# Mutations in a helical minibinder against a Ferrimicrobium DUF488 protein

The target is a DUF488 domain-containing protein from Ferrimicrobium sp. The site considered here spans loops and helical segments rich in arginine, lysine and tryptophan. All structures and binding outcomes below come from computation, not measurement.

Target sequence: MTESADELTIAANLSVQRVYAASSLRPGYRVLVDRLWPRGISKETSSWDCWEKELAPSTPLRRWYHHDPERFDTFREQYQRELLLPERQTALNDLAAHAGSQRALILLTATRDLARSAALVLAYTLAPLVSSEQDERG

Starting binder sequence: QEEEAEEIEELYVDAVEGVTEFAGNDKEANKIMRRFKKAMRKIREGAKGDLDEEARERIQEAMEEVYSDAMEELWDLRKRRRRRRRR

Predicted complex (target, then binder):
């Protein structure tokens, strides 16, 4: 059985990858979205262009969750509410702008279980912004 | 016991190596590194002896937080220096 635990494709130009999956070297804008620097990664082995810890779950929420599978549904709902805050929305739009026809946005996380990760929740929040056309402003 | 002590020691060594490599020879970065090493040494001293599983997990979390804070400071410093060099 082939595991896809190291990568999840969310949209054409949006994916989530484990930071330790060196064989997943797709072209793109790589963003570390964990609050904490990944264990075992040095400056020279870091593969990300940017570290967006401000989009990570708040410290109280992260500590409450503590990667407890029984708490994931509640964690997801609470984290989604945090992402609705105005400063978070500004950061989300800035991040989504890096996803384009020539460059994918790749969210990196050290979390082992991608299916219950903050990075996956963040990716689903970004998906509408990556696919949206922002033609109403002009 | 030996395996658990090896895990904490491995985390300590990896963290110190990572911060040291990041700081390089930059004087301001080395101030961050020295503060980091002092904090890590204090945590490591608290990890000696017989610890139950919960205490060991708390020690490892503390080390990861101290490591991450230092790397964030170094990362922010590096970003600021790149921007200021263009001015």

The binder has three helices, and the starting design has no reliably predicted placement on the target. Each mutant is compared with its parent, the best design up to that point.

## E10D

E10D leaves the ranking about the same. Binder Glu10, in helix 1, becomes shorter but keeps its charge, and neither version docks convincingly. The starting design remains the parent.

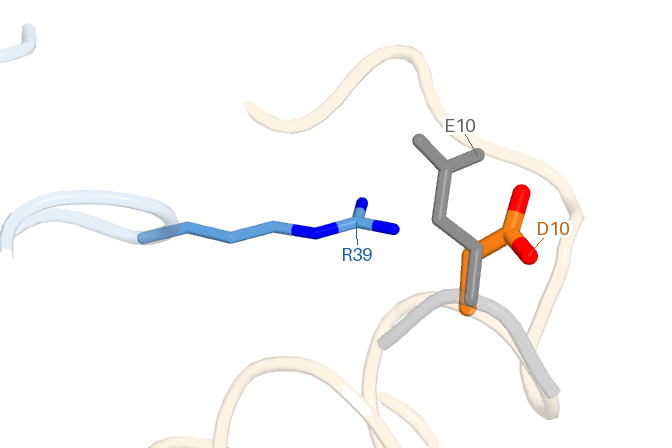
E10D near target Arg39, with the old side chain in gray, the new one in orange and target residues in blue. Only one of the repeated predictions is pictured each time, with dashes for its possible hydrogen bonds; the text goes by what most predictions agree on, which may be fewer bonds.

## M33L + Y67L + S68A

M33L + Y67L + S68A ranks lower and is dropped. It replaces a methionine in helix 2 and removes an aromatic ring and two hydroxyls from helix 3. With placement uncertain before and after, no contact explains the decline.

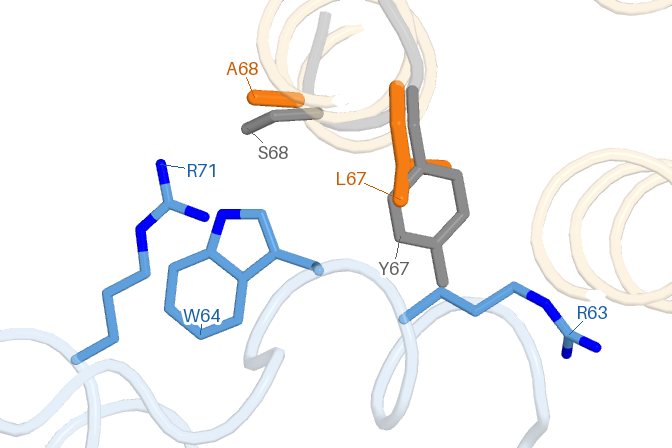
Y67L and S68A near target Arg63, Trp64 and Arg71, with the old binder laid onto the new pose.

## F22Y

With F22Y, predicted affinity is higher, and this mutant becomes the parent. The binder now has a defined placement, with Tyr22 of helix 1 resting against target Trp37 and Lys43. The added hydroxyl may suit a partly polar surface while the ring covers the indole and the lysine's hydrocarbon chain.

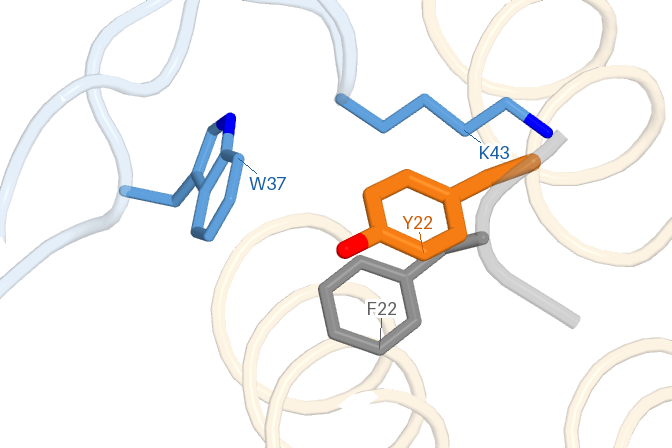
F22Y with target Trp37 and Lys43.

## R58N + Y67I

R58N + Y67I is computed to be strongly unfavorable. In the parent's helix 3, Arg58 lies near the like-charged target Arg63, and Tyr67 leans on target Trp37. The mutant has no dependable placement, so losing the ring may outweigh any relief of repulsion. Neither mutation is kept.

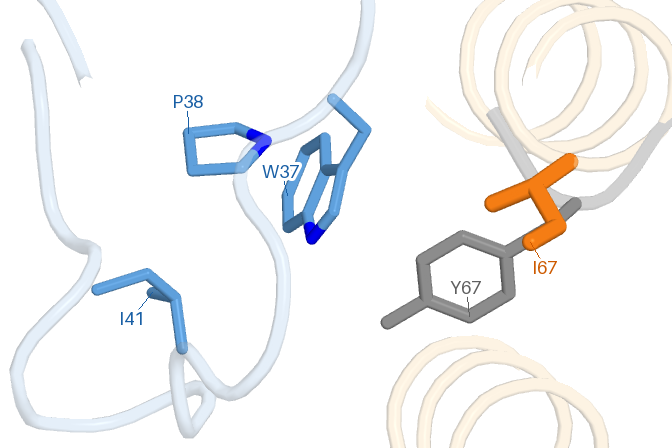
Y67I with target Trp37, Pro38 and Ile41.

## E64N + Y67H

E64N + Y67H ranks far lower and is discarded. In the parent, binder Glu64 only grazes target Leu36 and Arg39, while Tyr67 meets Trp37. Removing an acid and introducing a smaller, more polar ring leaves the docking uncertain, and either change could be responsible.

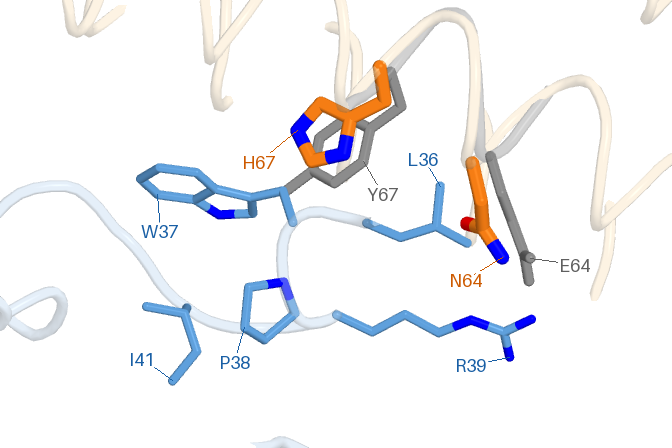
E64N and Y67H with target Leu36, Trp37 and Arg39.

## E72K + W75Y

For E72K + W75Y, predicted affinity is much higher, and both helix 3 mutations are carried forward. Binder Lys72 still lies against target Trp51 and Lys53 but gives up the salt bridge that Glu72 made with Lys53. Tyr75, like the tryptophan before it, contacts target Trp37, Trp48, Cys50 and Trp51.

The binder also shifts. Its Glu57 gains a salt bridge and its Gln60 a hydrogen bond with target Arg63, and Tyr22 gains a backbone hydrogen bond to target Lys43. Three binder contacts disappear: Leu11 with Arg39, Glu65 with Arg62 and Tyr67 with Trp37. Better overall seating may explain the gain, which cannot be assigned to either mutation alone.

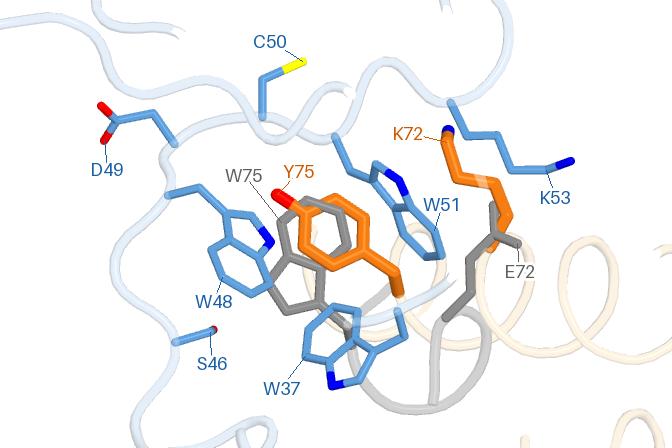
E72K and W75Y with target Trp37, Trp48, Cys50, Trp51 and Lys53.

## E61I

E61I makes little difference to predicted affinity and is not retained. In helix 3, isoleucine preserves the glutamate's contacts with target Thr59 and Pro60 but loses that with Arg63. Nonpolar contact seems to serve about as well as charge here.

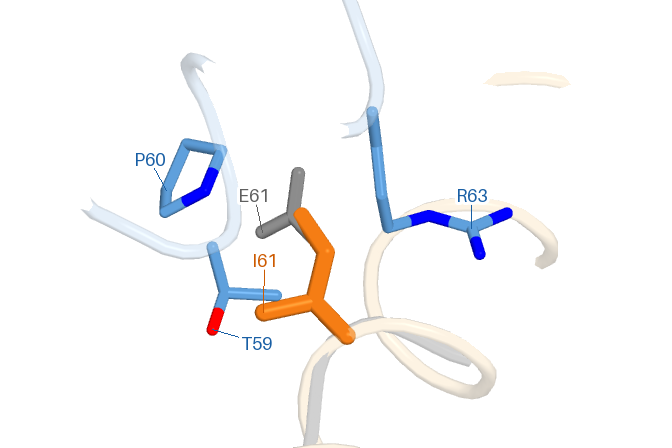
E61I with target Thr59, Pro60 and Arg63.

## D14T + R78H + K79V

D14T + R78H + K79V ranks far below the parent, which stays. Binder Asp14, in helix 1, forms a salt bridge with target Arg39, while Arg78 and Lys79, in helix 3, hydrogen-bond to the backbones of target Lys43 and Asp49, respectively. No replacement holds a persistent contact, probably for lack of charge or reach.

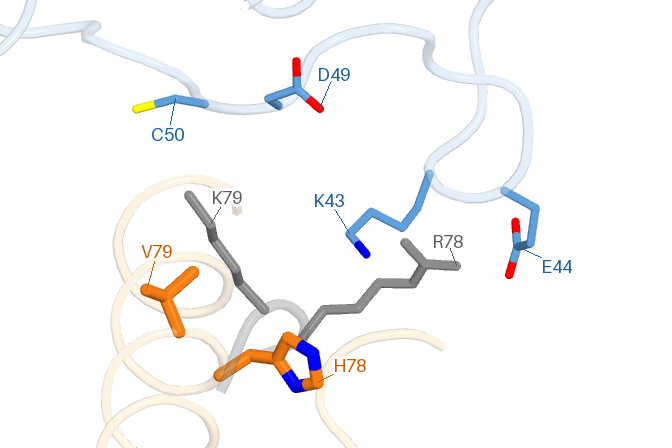
R78H and K79V with target Lys43, Glu44, Asp49 and Cys50.

## E61D + R78F

E61D + R78F is computed to be highly unfavorable and is set aside. The mutant's placement is unreliable. Aspartate may be too short to cover target Thr59, Pro60 and Arg63 as binder Glu61 does, and phenylalanine cannot reproduce the hydrogen bond from Arg78 to the target's Lys43 backbone.

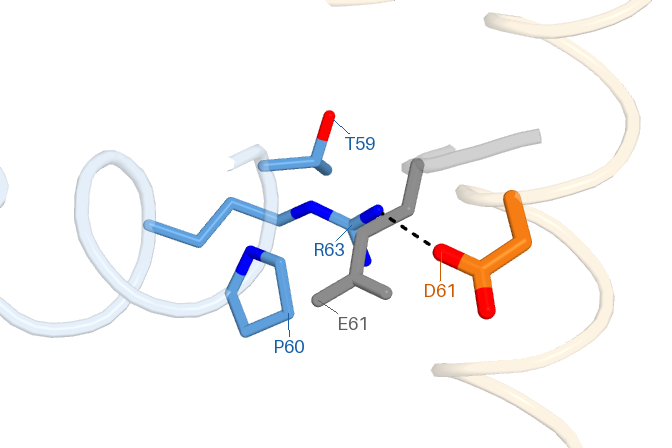
E61D with target Thr59, Pro60 and Arg63.

## Q60N + M71Q

Predicted affinity for Q60N + M71Q is much lower, so the parent is unchanged. In helix 3, Asn60 still touches target Arg63 but loses the glutamine's hydrogen bond. Gln71 reaches only target Trp51, whereas Met71 also reaches Trp37. Binder Tyr22 loses its Trp37 contact and its hydrogen bond to Lys43, and Glu61 loses Arg63, although Glu7 gains a salt bridge there. A polar amide may fit poorly between the two tryptophans.

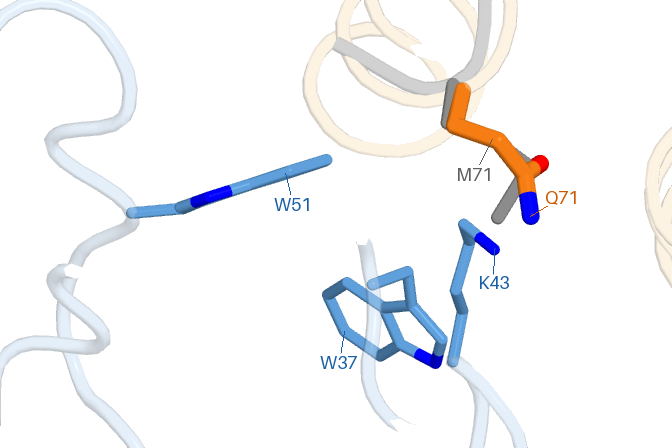
M71Q with target Trp37, Lys43 and Trp51.

## Q60W + E64Y

Q60W + E64Y ranks far lower and is not kept. In the parent, binder Gln60 hydrogen-bonds to target Arg63, and Glu64 contacts Leu36 and forms salt bridges with both Arg62 and Arg63. With two bulky rings there, no clear binding mode emerges, plausibly through crowding and lost charge pairing.

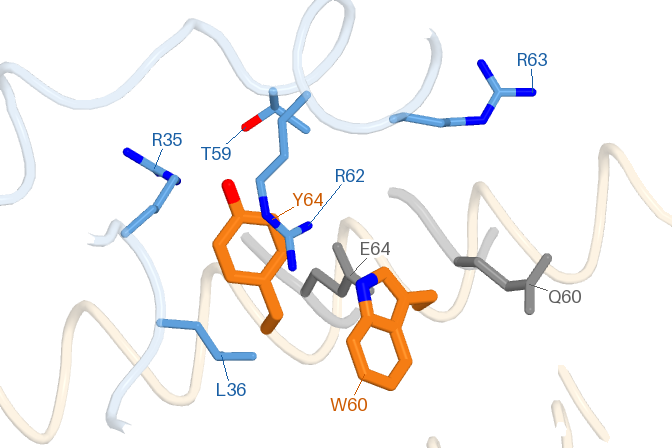
Q60W and E64Y with target Leu36, Arg62 and Arg63.

## S68H + D69R + R78L

S68H + D69R + R78L is computed to be very unfavorable and is abandoned. Binder Ser68 hydrogen-bonds to target Lys53 and the Arg35 backbone, Asp69 pairs with Lys53 despite the nearby Glu54, and Arg78 bonds to the Lys43 backbone. Added bulk, reversed charge and a lost hydrogen-bond donor could each contribute to the mutant's uncertain docking.

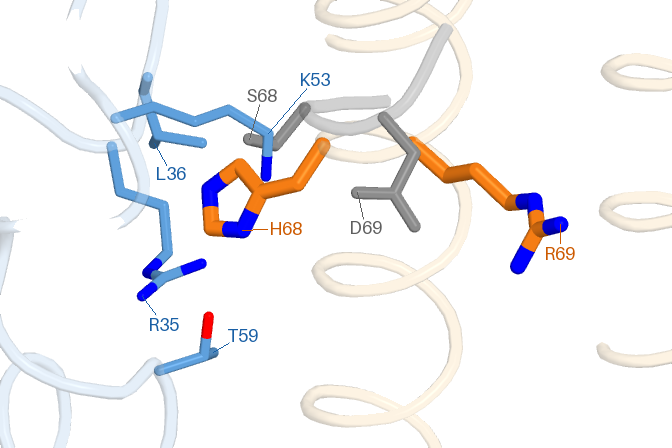
S68H and D69R with target Arg35, Leu36 and Lys53, the mutant laid onto the parent's pose.

## S68F + Y75V

With S68F + Y75V, predicted affinity is far lower, and the parent stands. The binder no longer has a credible placement. Phenylalanine lacks the hydroxyl that binder Ser68 offers to target Arg35 and Lys53, and valine is probably too small to cover the tryptophan cluster beneath Tyr75.

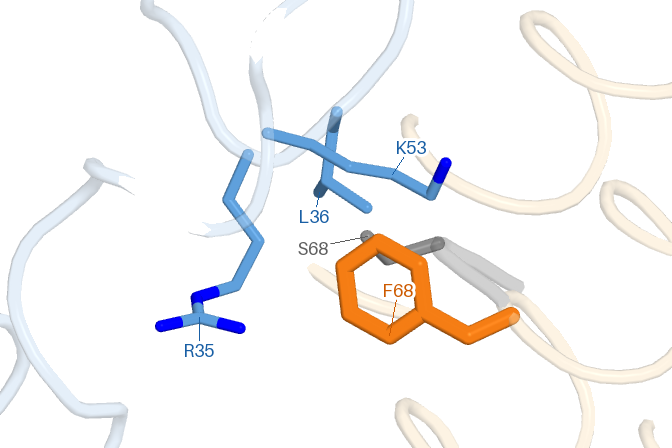
S68F with target Arg35, Leu36 and Lys53.

## Y22L

Y22L ranks much lower, and tyrosine is retained. Binder Leu22 still touches target Lys43 but loses the backbone hydrogen bond and the Trp37 contact. Elsewhere, binder Ser68 stops resting on target Arg35, and Arg78 loses its hydrogen bond to Lys43. Since phenylalanine also ranks below tyrosine, both ring and hydroxyl appear to matter.

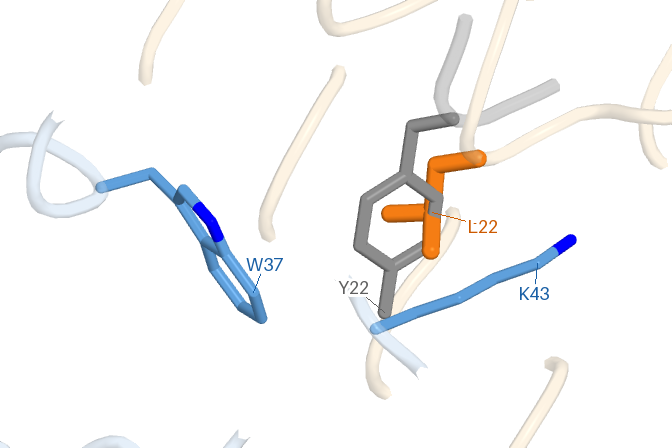
Y22L with target Trp37 and Lys43.

## E65Y

On its own, E65Y is computed to be strongly unfavorable and is dropped. Binder Glu65, in helix 3, lies against target Thr59 and hydrogen-bonds to it, whereas the mutant cannot be placed with assurance. A large neutral ring probably fits poorly at this polar spot among the target's arginines.

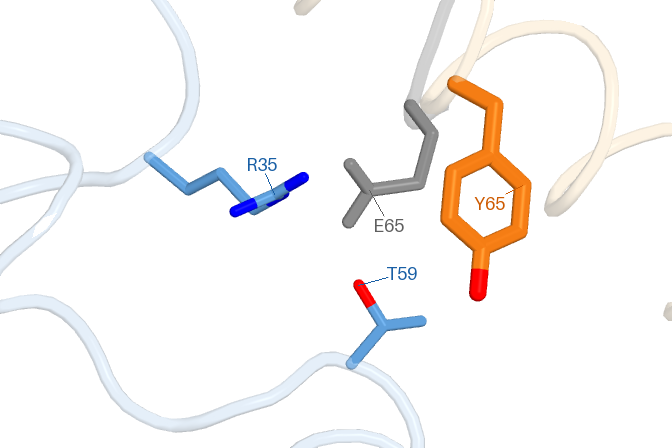
E65Y with target Arg35 and Thr59.

## E64A + E65L + K79R

E64A + E65L + K79R gives much lower predicted affinity and is not carried forward. The binder docks differently, with Ala64 on target Arg39, Leu65 on Gly40 and Ser42, and Arg79 without a lasting partner. The parent's bonds from these positions to target Arg62, Arg63, Thr59 and Asp49 are gone, suggesting that the two acids help set the orientation.

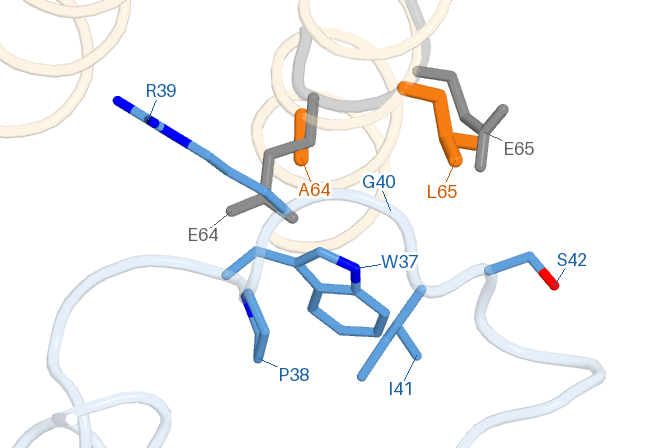
E64A and E65L with target Arg39, Gly40 and Ser42, the old binder laid onto the new pose.

## Y75L

Y75L ranks far lower, leaving the parent in place. Binder Tyr75 covers target Trp37, Trp48, Cys50 and Trp51, but the leucine mutant has no well-defined docking. Designs with tyrosine or tryptophan here can dock while those with leucine or valine do not dock reliably, which points to a need for a broad aromatic face.

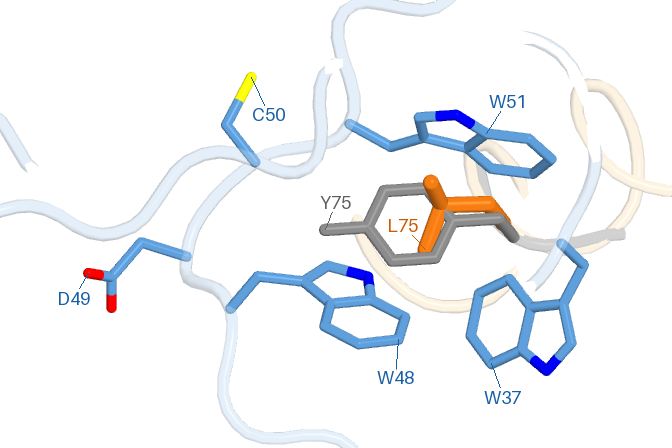
Y75L with target Trp37, Trp48, Cys50 and Trp51, the mutant laid onto the parent's pose.

## G18Q + K42R + Q60A

G18Q + K42R + Q60A is computed to be favorable and becomes the parent. Binder Gln18, in helix 1, brushes target Trp37, where glycine had no stable contact. Position 42, in helix 2, has no steady partner before or after. Ala60 gives up the hydrogen bond to target Arg63 and only skims it, while binder Glu7 gains a salt bridge to that arginine. Glutamine and alanine may also stabilize their helices, but the three effects cannot be separated.

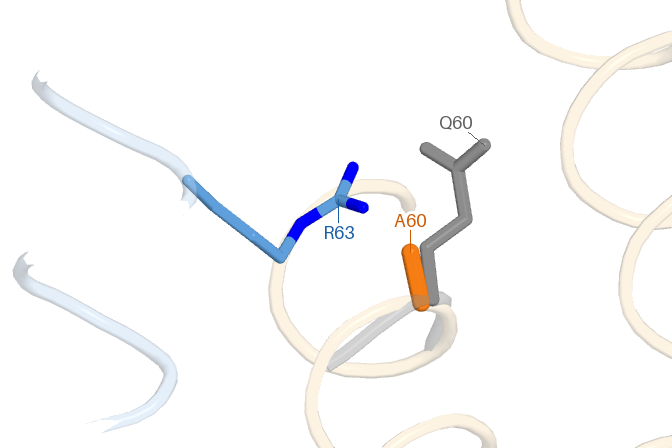
Q60A with target Arg63.

## E65D

With E65D, predicted affinity is essentially unchanged, and glutamate stays. Binder Asp65 keeps the hydrogen bond and contact with target Thr59 but loses the salt bridge that Glu65 makes with Arg35 in this parent. Binder Glu57 gains close contact with target Arg63. Either acid appears adequate here.

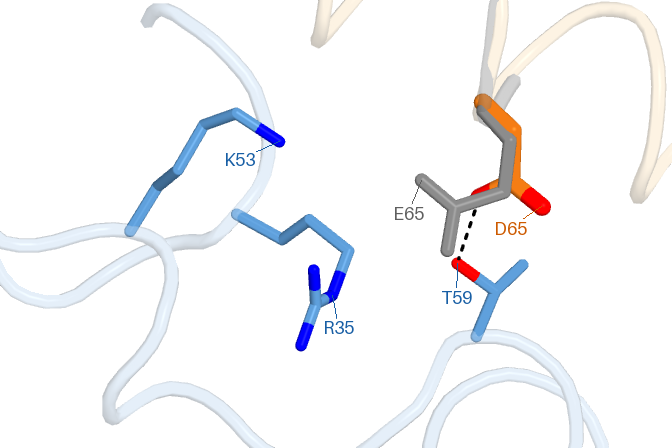
E65D with target Arg35, Lys53 and Thr59.

## The final design

The best design carries G18Q + F22Y + K42R + Q60A + E72K + W75Y. It ranks far higher than the start, and its interface is predicted with confidence.

Final binder sequence: QEEEAEEIEELYVDAVEQVTEYAGNDKEANKIMRRFKKAMRRIREGAKGDLDEEARERIAEAMEEVYSDAMKELYDLRKRRRRRRRR

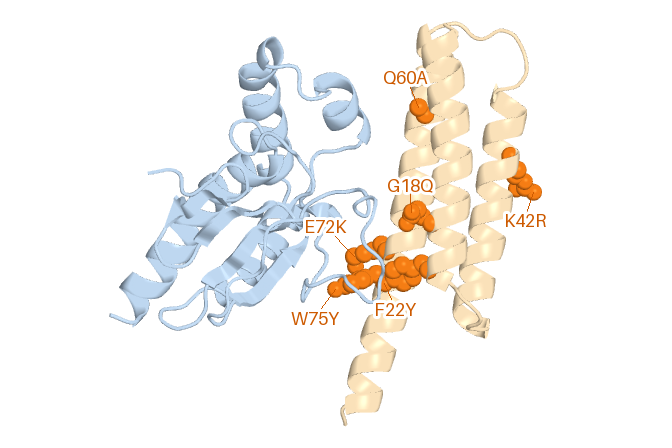
The final complex, with the target in pale blue, the binder in pale orange and side chains that differ from the start as orange spheres.

## What the target wants from a binder

The predictions favor an interface carried by helix 3, with support from helix 1. The clearest preferences are for tyrosine at binder position 22, against target Trp37 and Lys43, and an aromatic ring at 75, against the tryptophan cluster. Binder Met71 and Lys72 extend this contact over target Trp51, and Tyr67 rests on Leu36.

Around that core, the predictions favor acids facing the target's basic residues: binder Glu7, Glu57 and Glu64 at Arg63, Glu64 also at Arg62, Asp14 at Arg39 and Asp69 at Lys53. Position 65 accepts either acid, and 61 accepts glutamate or isoleucine. A small hydroxyl at 68 and long basic side chains at 78 and 79 supply hydrogen bonds to the target backbone, although these positions vary only in combined mutants.

Leucine at 22 or 75 and tyrosine at 65 are each predicted to weaken binding sharply. With less certainty, the predictions also argue against bulky rings at 60, 64 or 68, a polar residue at 71, and removal of the charges at 64 and 78.